# Side-chain choices in a minibinder for immunity protein Imm1

How can a small helical protein grip a surface that mixes aromatic rings, charged side chains and exposed backbone? Nonpolar groups gain from being covered, while polar groups need new partners if they are to give up water. This is the problem posed by immunity protein Imm1 from Allokutzneria, whose sequence here may represent a single domain.

Target sequence: MIVSAIIGNEFRYAHTADEIDALIDEAFSGHFSYAVSRFYLSDRPCSNGDEDGNGHHYPGHALGLGTSDDGQFAALHFYATGVLVQSLNEPPLPDAPAVIYNTESDLYFPANAVIDQGTARIAVVEYCRTGTQPSSVDWQPCEII

Starting binder, 85 residues: SAAAAKAEHLRLDAAMRKVIVKIVKVQAKIQAAEEPDEDDEAELEALLAELKSLYDQFQAFRAKNLRYRPANNEPDVIGYEQILQ

Predicted complex (target, then binder):
């Protein structure tokens, strides 16, 4: 199994827990808060492939990680067949900043999707290990892809 | 004009997201079914074809209007590609 990530519009790959942590650290750097980073777990690297579609590969699931500018907060997005959800915090964190889903689409996570960095990291690591919706976080319906 | 281009980008994006919500709901219905339902599978196929059509329009629009999709920002495109594969 290999983890593929899209951070700053570039594919990255990780095989070990330490490599996964390093990708998560990069996503929280403050340089990539303008759009979600995406994580995939599959038996081979994820890619759009070449012009003929050779090498095009994605699993049937993905975890999205949105980060705040200061890197202290996050929001999560999860897609699988028949599942489209985002993180839930009840009650919402007071004074937490907005978290962007994608600035190009003028889309933000709702305030009640915002969680702290530590909680988000646990969930991303769980997804990267299992390829399933993380159980360490509460979820709500989402209309964002 | 720049305003017209932004409006078209947001229109195509919203249309695709609306279809995706329907796709996910039909996928959930199919997964919950005890046996295959030909009407639901046909609906999913039609929704995927509708999404593909919108995605082709979106990509053609973006090719003409690169200022709304810089080369280094592809998260929405990757999400659409994943669903359409």
């Amino acid at each position: 199994m290999i983890v593929s990530a899209i951070i700053g519009n570039e594919f990255r790959y990780a095989h070990t827990a330490d490599e996964i942590d390093a990708l998560i650290d990069e996503a929280f750097s403050g340089h990539f808060s303008y759009a979600v980073s995406r994580f995939y777990l599959s038996d081979r690297p994820c890619s759009n492939g070449d012009e003929d579609g050779n090498g095009h590969h994605y699993p049937g699931h993905a975890l999205g990680l949105g980060t705040s500018d200061d890197g202290q907060f996050a929001a999560l997005h999860f897609y699988a067949t028949g599942v489209l959800v985002q993180s839930l915090n009840e009650p919402p964190l007071p004074d937490a900043p907005a978290v962007i889903y994608n600035t190009e689409s003028d889309l933000y996570f709702p305030a009640n999707a915002v969680i702290d960095q530590g909680t988000a990291r646990i969930a991303v690591v769980e997804y990267c290990r299992t390829g399933t919706q993380p159980s360490s976080v509460d979820w709500q319906p989402c209309e964002i892809i | 004009s720049a305003a017209a281009a932004k409006a078209e980008h947001l229109r195509l994006d919203a249309a695709m997201r609306k279809v995706i919500v329907k796709i996910v709901k039909v996928q959930a219905k199919i997964q919950a079914a005890e046996e295959p339902d030909e009407d639901d599978e046909a609906e999913l196929e039609a929704l995927l074809a509708e999404l593909k059509s919108l995605y082709d329009q979106f990509q053609a629009f973006r090719a003409k209007n690169l200022r709304y999709r810089p080369a280094n920002n592809e998260p929405d495109v990757i999400g659409y590609e994943q669903i359409l594969q």

All structures and outcomes here come from computational predictions of the complex, not from measurement. Each step edits the working design, the best one so far, and is compared with it.

## Step 1: R17I

Arg17, in the binder's first helix, lies against target Leu107 and Ile145. What happens when it becomes isoleucine?

Result: Predicted affinity is lower, and arginine stays. Ile17 touches the same residues, while binder Ile78 loses contact with target Tyr40. Despite its nonpolar neighbors, this position may prefer a long, flexible side chain with a charged tip.

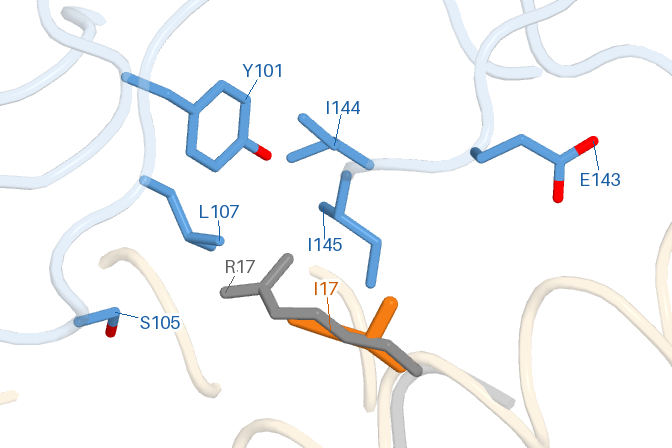
R17I near target Leu107 and Ile145, with the old side chain in gray, the new one in orange and target residues in blue. Here and below, any dashes link polar atoms that lie close in one sampled model; the description keeps to bonds found in a majority of the models.

## Step 2: N73S/E74K/D76E/I78V

In the binder's third helix, Asn73 grazes target Asn9 and Asn102, Glu74 rests on Asn9, and Asp76 hydrogen-bonds to Asn102 and Ser105. Ile78 sits against target Ile6, Phe11, Tyr40 and Tyr58. How does changing all four play out?

Result: Predicted affinity increases, and all four edits are carried forward. Ser73 hydrogen-bonds to the backbone of target Asn9, and Lys74 forms a salt bridge with target Glu104. Glu76 keeps the Asn102 bond but lies near Glu104's like charge, while Val78 trades Phe11 for target Arg38. The new polar pairings may explain the gain, though no edit is isolated.

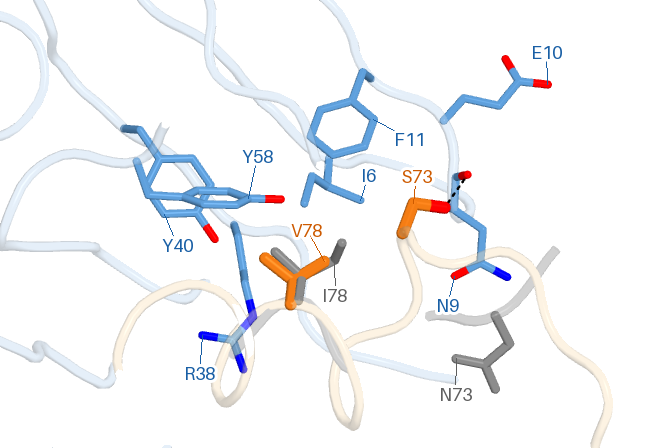
I78V and N73S with target Ile6, Asn9, Phe11, Arg38, Tyr40 and Tyr58.

## Step 3: R17K

Binder Arg17 now leans on target Leu107. What does lysine do in its place?

Result: The edit is predicted to be tolerated, without a gain, so Arg17 remains. Lysine keeps the Leu107 contact. Together with the isoleucine result, this suggests that length or positive charge matters more than arginine's particular tip.

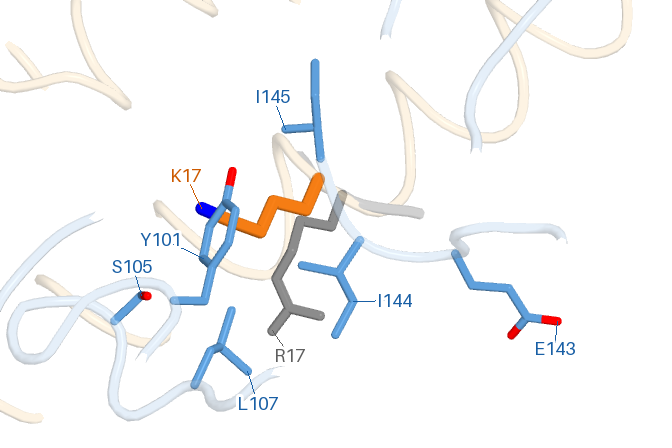
R17K near target Ser105, Leu107 and Ile145.

## Step 4: Q31L

Gln31, further along the binder's first helix, touches target Thr81. How does nonpolar leucine compare?

Result: The swap is computed to be unfavorable and is dropped. Leu31 also touches Thr81, so the contacts do not explain the loss.

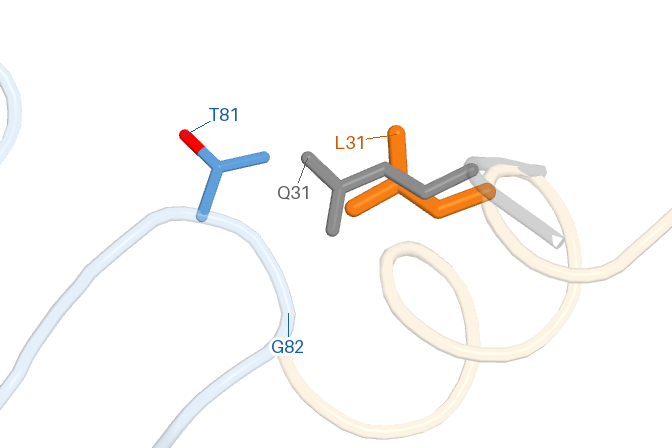
Q31L beside target Thr81 and Gly82.

## Step 5: I20V

Ile20 of the binder's first helix meets target Ile145. What follows from trimming it to valine?

Result: Predicted affinity is higher, and Val20 joins the working design. It still meets Ile145. The smaller branched side chain may fit more easily, but the contacts show no clear cause.

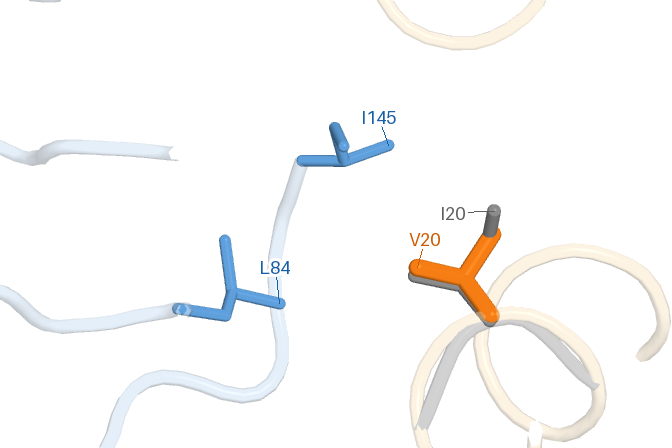
I20V with target Leu84 and Ile145.

## Step 6: K6L/D13R/V24D/P75L

In the binder's first helix, Lys6 pairs with target Asp106, Asp13 brushes Ser105 and Leu107, and Val24 covers Gly82, Val83 and Leu84. In the third, Pro75 touches target Ala35 and bonds to Arg38 through its backbone. What do these four replacements do?

Result: The set is predicted to be severely damaging and is discarded. The binder has no reliable modelled placement, so new contacts cannot be read. Putting aspartate's charge on a nonpolar patch is a plausible cause, as is losing the salt bridge, but the effects cannot be separated.

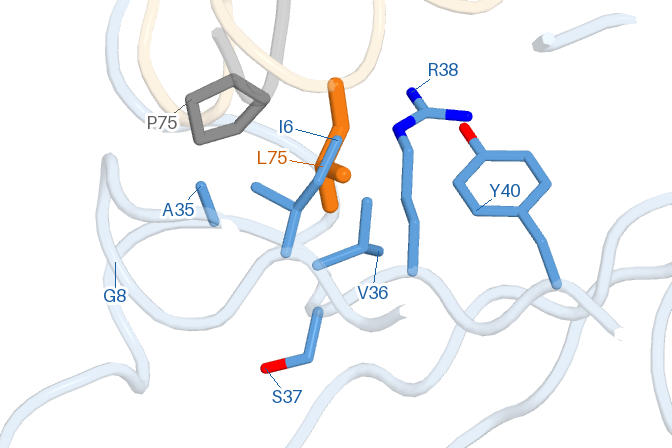
P75L, laid onto the earlier design's pose, near target Ala35, Val36 and Arg38.

## Step 7: P75T/G79F

Binder Pro75 still contacts target Ala35 and Arg38, while Gly79, in the same helix, scarcely reaches Arg38 and Ile145. What comes of adding a hydroxyl at one position and a ring at the other?

Result: The pair is computed to be favorable, and both edits are kept. Thr75 retains the backbone bond to target Arg38 and adds hydrogen bonds to Arg38 and the Val36 backbone. Phe79 lies against target Arg38, His77, Tyr79 and Leu84, although binder Val20 and Tyr80 lose touch with Ile145. The ring probably fills space left by glycine while threonine satisfies polar groups; either could drive the gain.

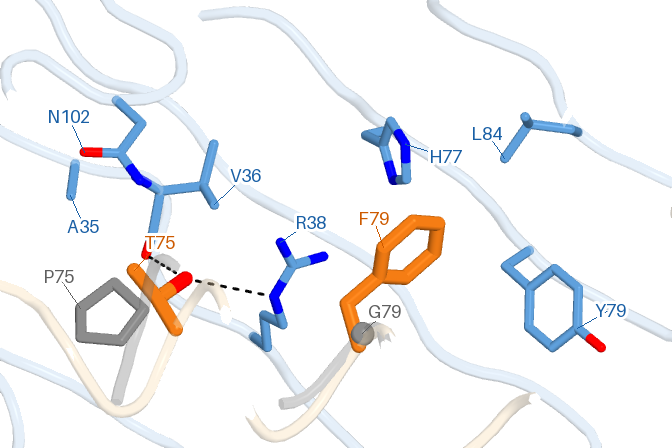
P75T and G79F with target Val36, Arg38, His77, Tyr79 and Leu84.

## Step 8: L10I/V21A/A28S/Q82S

Along the binder's first helix, Leu10 touches target Ser105, Val21 skims Leu84 and Cys142, and Ala28 rests on Gly82. In the third, Gln82 contacts target Tyr58 and Tyr79 and bonds to the backbone of Pro59 and His61. How does this combination fare?

Result: Predicted affinity is about the same, and the edits are not adopted. Ile10 and Ser28 keep their contacts, Ala21 grazes Leu84, and Ser82 retains only Tyr58. Binder Val78 gains target Phe11 and Tyr40, and His9 bonds to target Ser105, perhaps offsetting the lost hydrogen bonds.

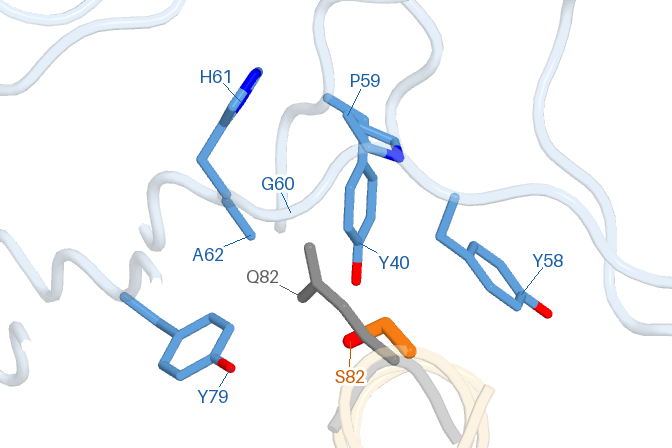
Q82S near target Tyr58, Pro59, His61 and Tyr79.

## Step 9: T75F/F79Y/I83M/Q85N

Binder Thr75 bonds to target Val36 and Arg38, and Phe79 sits among Arg38, His77, Tyr79 and Leu84. Binder Ile83 touches target Tyr79, and the terminal Gln85 bonds to the backbone of target Tyr58 and Pro59. What if the first three grow and the last shortens?

Result: Predicted affinity decreases sharply, so the set is rejected. Phe75 spreads over target Val36, Arg38, Tyr101 and Asn102, keeping only its backbone bond to Arg38. The binder's new Tyr79 bonds to target Arg38 and His77, Met83 keeps its contact, and Asn85 merely touches target His56. Lost hydrogen bonds at 75 and 85 may outweigh the additions, though no single edit can be blamed.

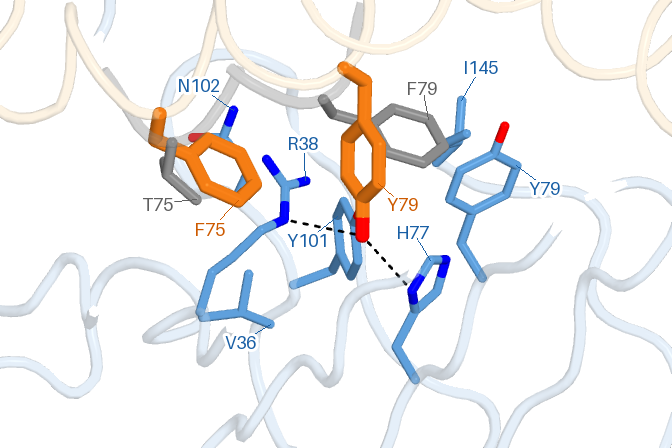
F79Y and T75F with target Val36, Arg38, His77, Tyr79, Tyr101 and Asn102.

## Step 10: I83V

Ile83, at the end of the binder's third helix, rests on target Tyr79. Does its size matter?

Result: Predicted affinity barely moves, and Ile83 stays. Valine reaches the same ring, suggesting that the extra carbon adds little.

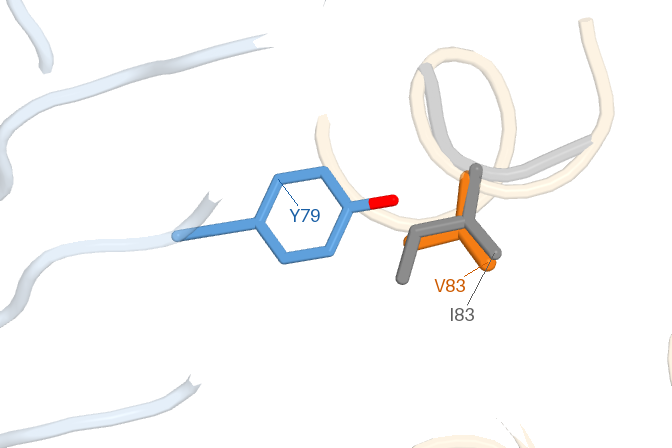
I83V against target Tyr79.

## Step 11: K6R

Binder Lys6 forms a salt bridge with target Asp106. How does arginine compare?

Result: The change is computed to be neutral and is not kept. Arg6 preserves the bridge and adds a hydrogen bond to the target Glu104 backbone. Either positive side chain seems to serve.

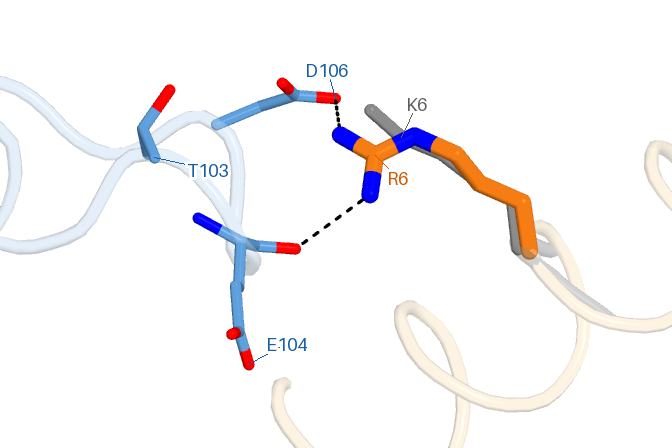
K6R with target Glu104 and Asp106.

## Step 12: A71K

Ala71, in the loop before the binder's third helix, only brushes target Asn9, Tyr34 and Glu104. What does lysine bring?

Result: It is predicted to be tolerated but no better, so alanine remains. Lys71 touches Tyr34 and bonds to Asn9 through its backbone. It forms no salt bridge, which may be why the charge earns nothing.

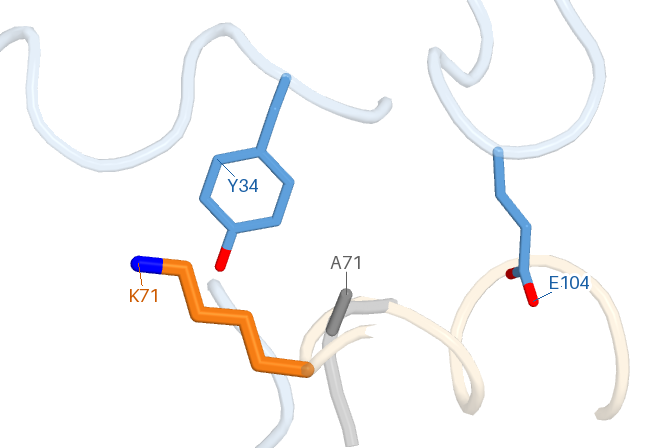
A71K near target Tyr34 and Glu104.

## Step 13: K6A/D13S/S73G/E81I

Binder Lys6 pairs with target Asp106, Asp13 bonds to Ser105, and the Ser73 backbone bonds to Asn9. Glu81, in the third helix, bonds to target Asn48 and Tyr58 but sits near negatively charged Asp50. What is the effect of paring back this polar chemistry?

Result: Predicted affinity is lower, and the working design stands. Ala6 and Ser13 make no lasting contact, while Gly73 keeps the backbone bond. Ile81 touches target Asn48, His56 and Tyr58 without hydrogen bonding. Together, the lost polar links probably cost more than relieving the repulsion returns.

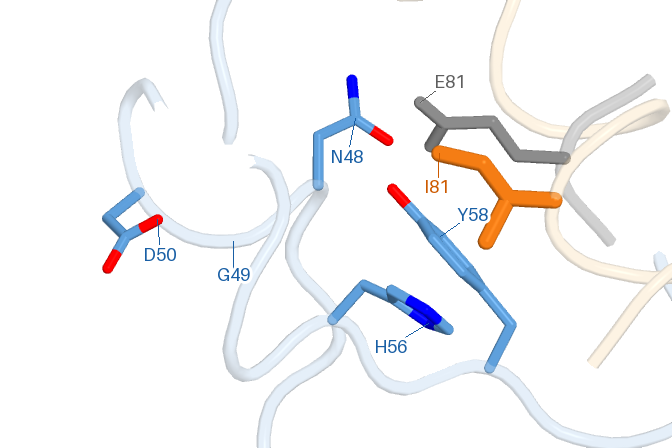
E81I among target Asn48, Asp50, His56 and Tyr58.

## Step 14: N72G

Binder loop residue Asn72 contacts target Tyr34, Ala35 and Glu104 and bonds to Asn102. What happens without its side chain?

Result: Predicted affinity is essentially unchanged, and Asn72 is retained. Gly72 bonds to Asn102 through its backbone, and binder Ala71 settles against Tyr34, so the loop appears able to compensate.

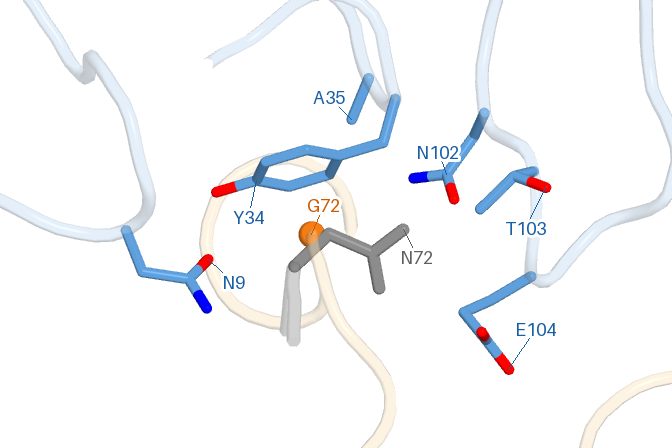
N72G near target Tyr34, Ala35, Asn102 and Glu104.

## Step 15: V77I

Val77, in the binder's third helix, hardly reaches target Asn48. What does an extra carbon do?

Result: The edit is computed to be neutral and is set aside. Ile77 finds no steady partner, consistent with a position at the edge of the interface.

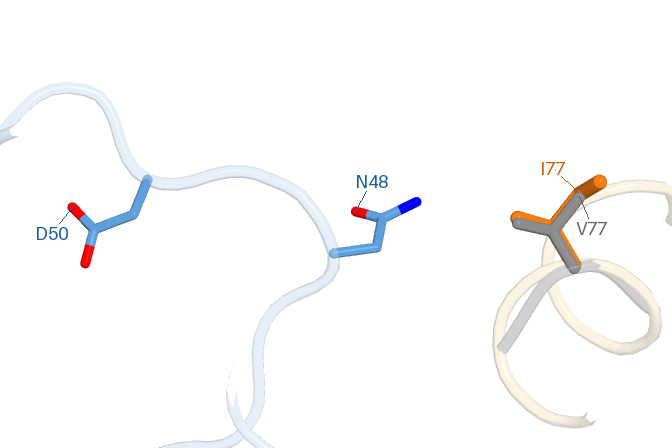
V77I near target Asn48 and Asp50.

## Step 16: E76D

Binder Glu76 now hydrogen-bonds to target Ser105. How does a return to the shorter aspartate fare?

Result: The reversal is predicted to be tolerated, with no advantage, so Glu76 stays. Asp76 pairs with target Arg38 and bonds to Asn102, while binder Asn72 loses several contacts. Either acid apparently finds partners here.

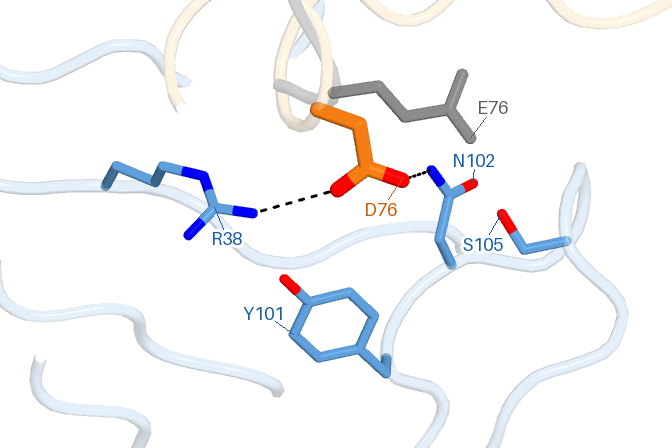
E76D with target Arg38, Asn102 and Ser105.

## Step 17: A63K

Ala63, in the binder's second helix, has no steady contact with the target. Does lysine there make a difference?

Result: Predicted affinity holds level, and the edit is not carried forward. Lys63 makes no steady contact either, probably because it lies too far away.

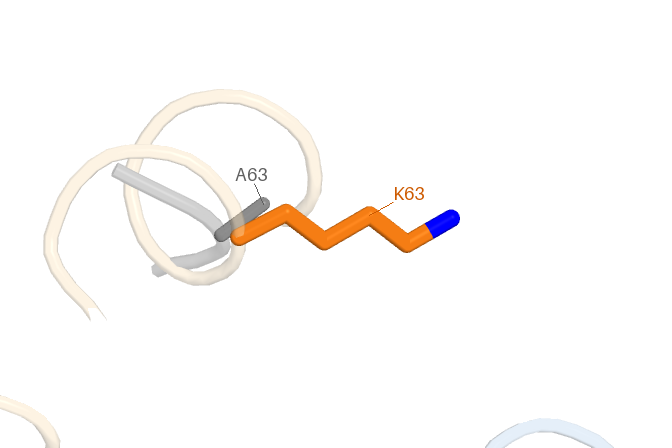
A63K, with no target residue close enough to be drawn.

## Step 18: K6R/S73I

Binder Lys6 pairs with target Asp106, and the Ser73 backbone bonds to target Asn9. How do arginine and isoleucine do together?

Result: The pair is computed to be neutral, and neither edit is kept. Arg6 holds the salt bridge, but Ile73 only grazes Asn9, and binder Lys74 loses a backbone bond to it. Binder Glu76 picks up target Arg38 and Tyr101, possibly balancing those losses.

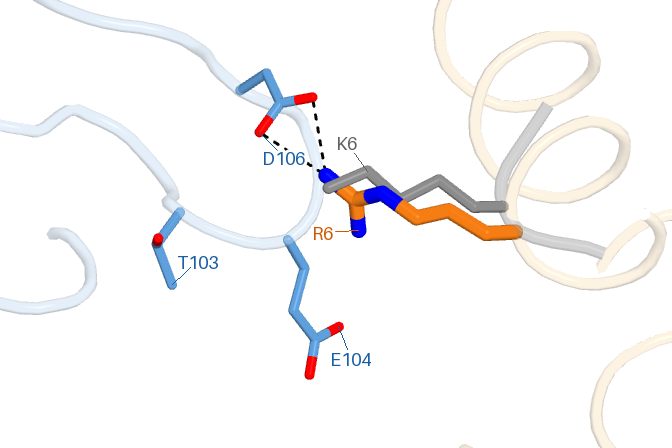
K6R near target Thr103, Glu104 and Asp106.

## Step 19: Q31L

Binder Gln31 still touches target Thr81. How does leucine fare now that the working design includes I20V/P75T/G79F?

Result: This time it is predicted to be tolerated, though glutamine stays. Leu31 again touches Thr81, and polar links appear elsewhere, including one between binder Lys25 and target Glu143. The earlier penalty may depend on context, but leucine brings no gain in either setting.

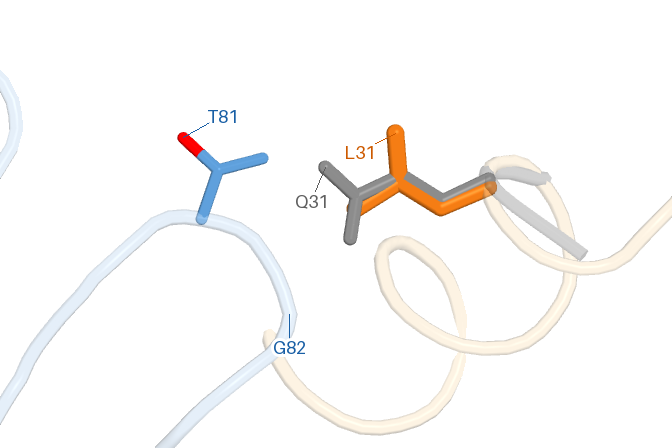
Q31L with target Thr81 and Gly82.

## The final design

The best design is the one reached in step 7, carrying I20V/N73S/E74K/P75T/D76E/I78V/G79F. Its predicted affinity is much higher than the starting binder's, and its interface is modelled with confidence.

Final sequence: SAAAAKAEHLRLDAAMRKVVVKIVKVQAKIQAAEEPDEDDEAELEALLAELKSLYDQFQAFRAKNLRYRPANSKTEVVFYEQILQ

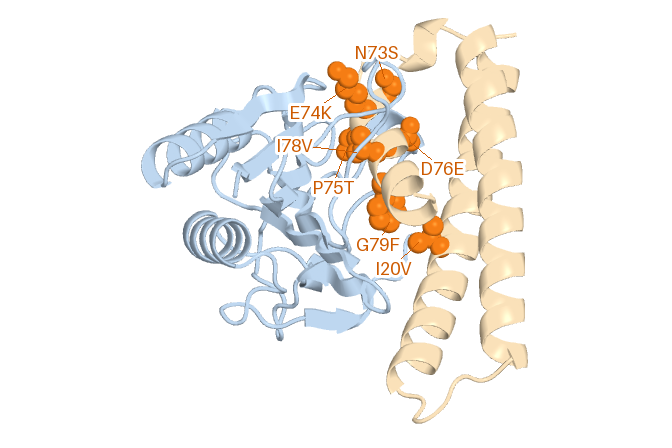
The whole final complex, with the target in pale blue, the binder in pale orange and side chains that differ from the start as orange spheres.

## What does this target want from a binder?

The predictions favor an interface carried by the first and third helices. In the third, they favor threonine at 75, bonding to target Val36 and Arg38, together with phenylalanine at 79 against target Arg38, His77, Tyr79 and Leu84. Around this pair, the best design has Ser73 and Lys74 at target Asn9, an acid at 76, and valine at 78 against target Ile6 and Tyr58. Binder Glu81, Gln82 and Gln85 supply hydrogen bonds around the target's Tyr58 loop, although Gln82 can be replaced in at least one combination. Isoleucine or valine suits position 83.

In the first helix, the predictions favor lysine or arginine at 6, opposite target Asp106, and at 17, beside target Leu107. Valine is preferred to isoleucine at 20, and nonpolar Val24 covers the target patch from Gly82 to Leu84. Changes at 63, 71, 72 and 77 make little predicted difference.

The predictions argue against isoleucine at 17 and give no reason to choose leucine at 31. Charge at 24, bulky nonpolar groups at 75, and removal of the polar links at 6, 13, 81 and 85 also look risky, though each appears only within a group of edits.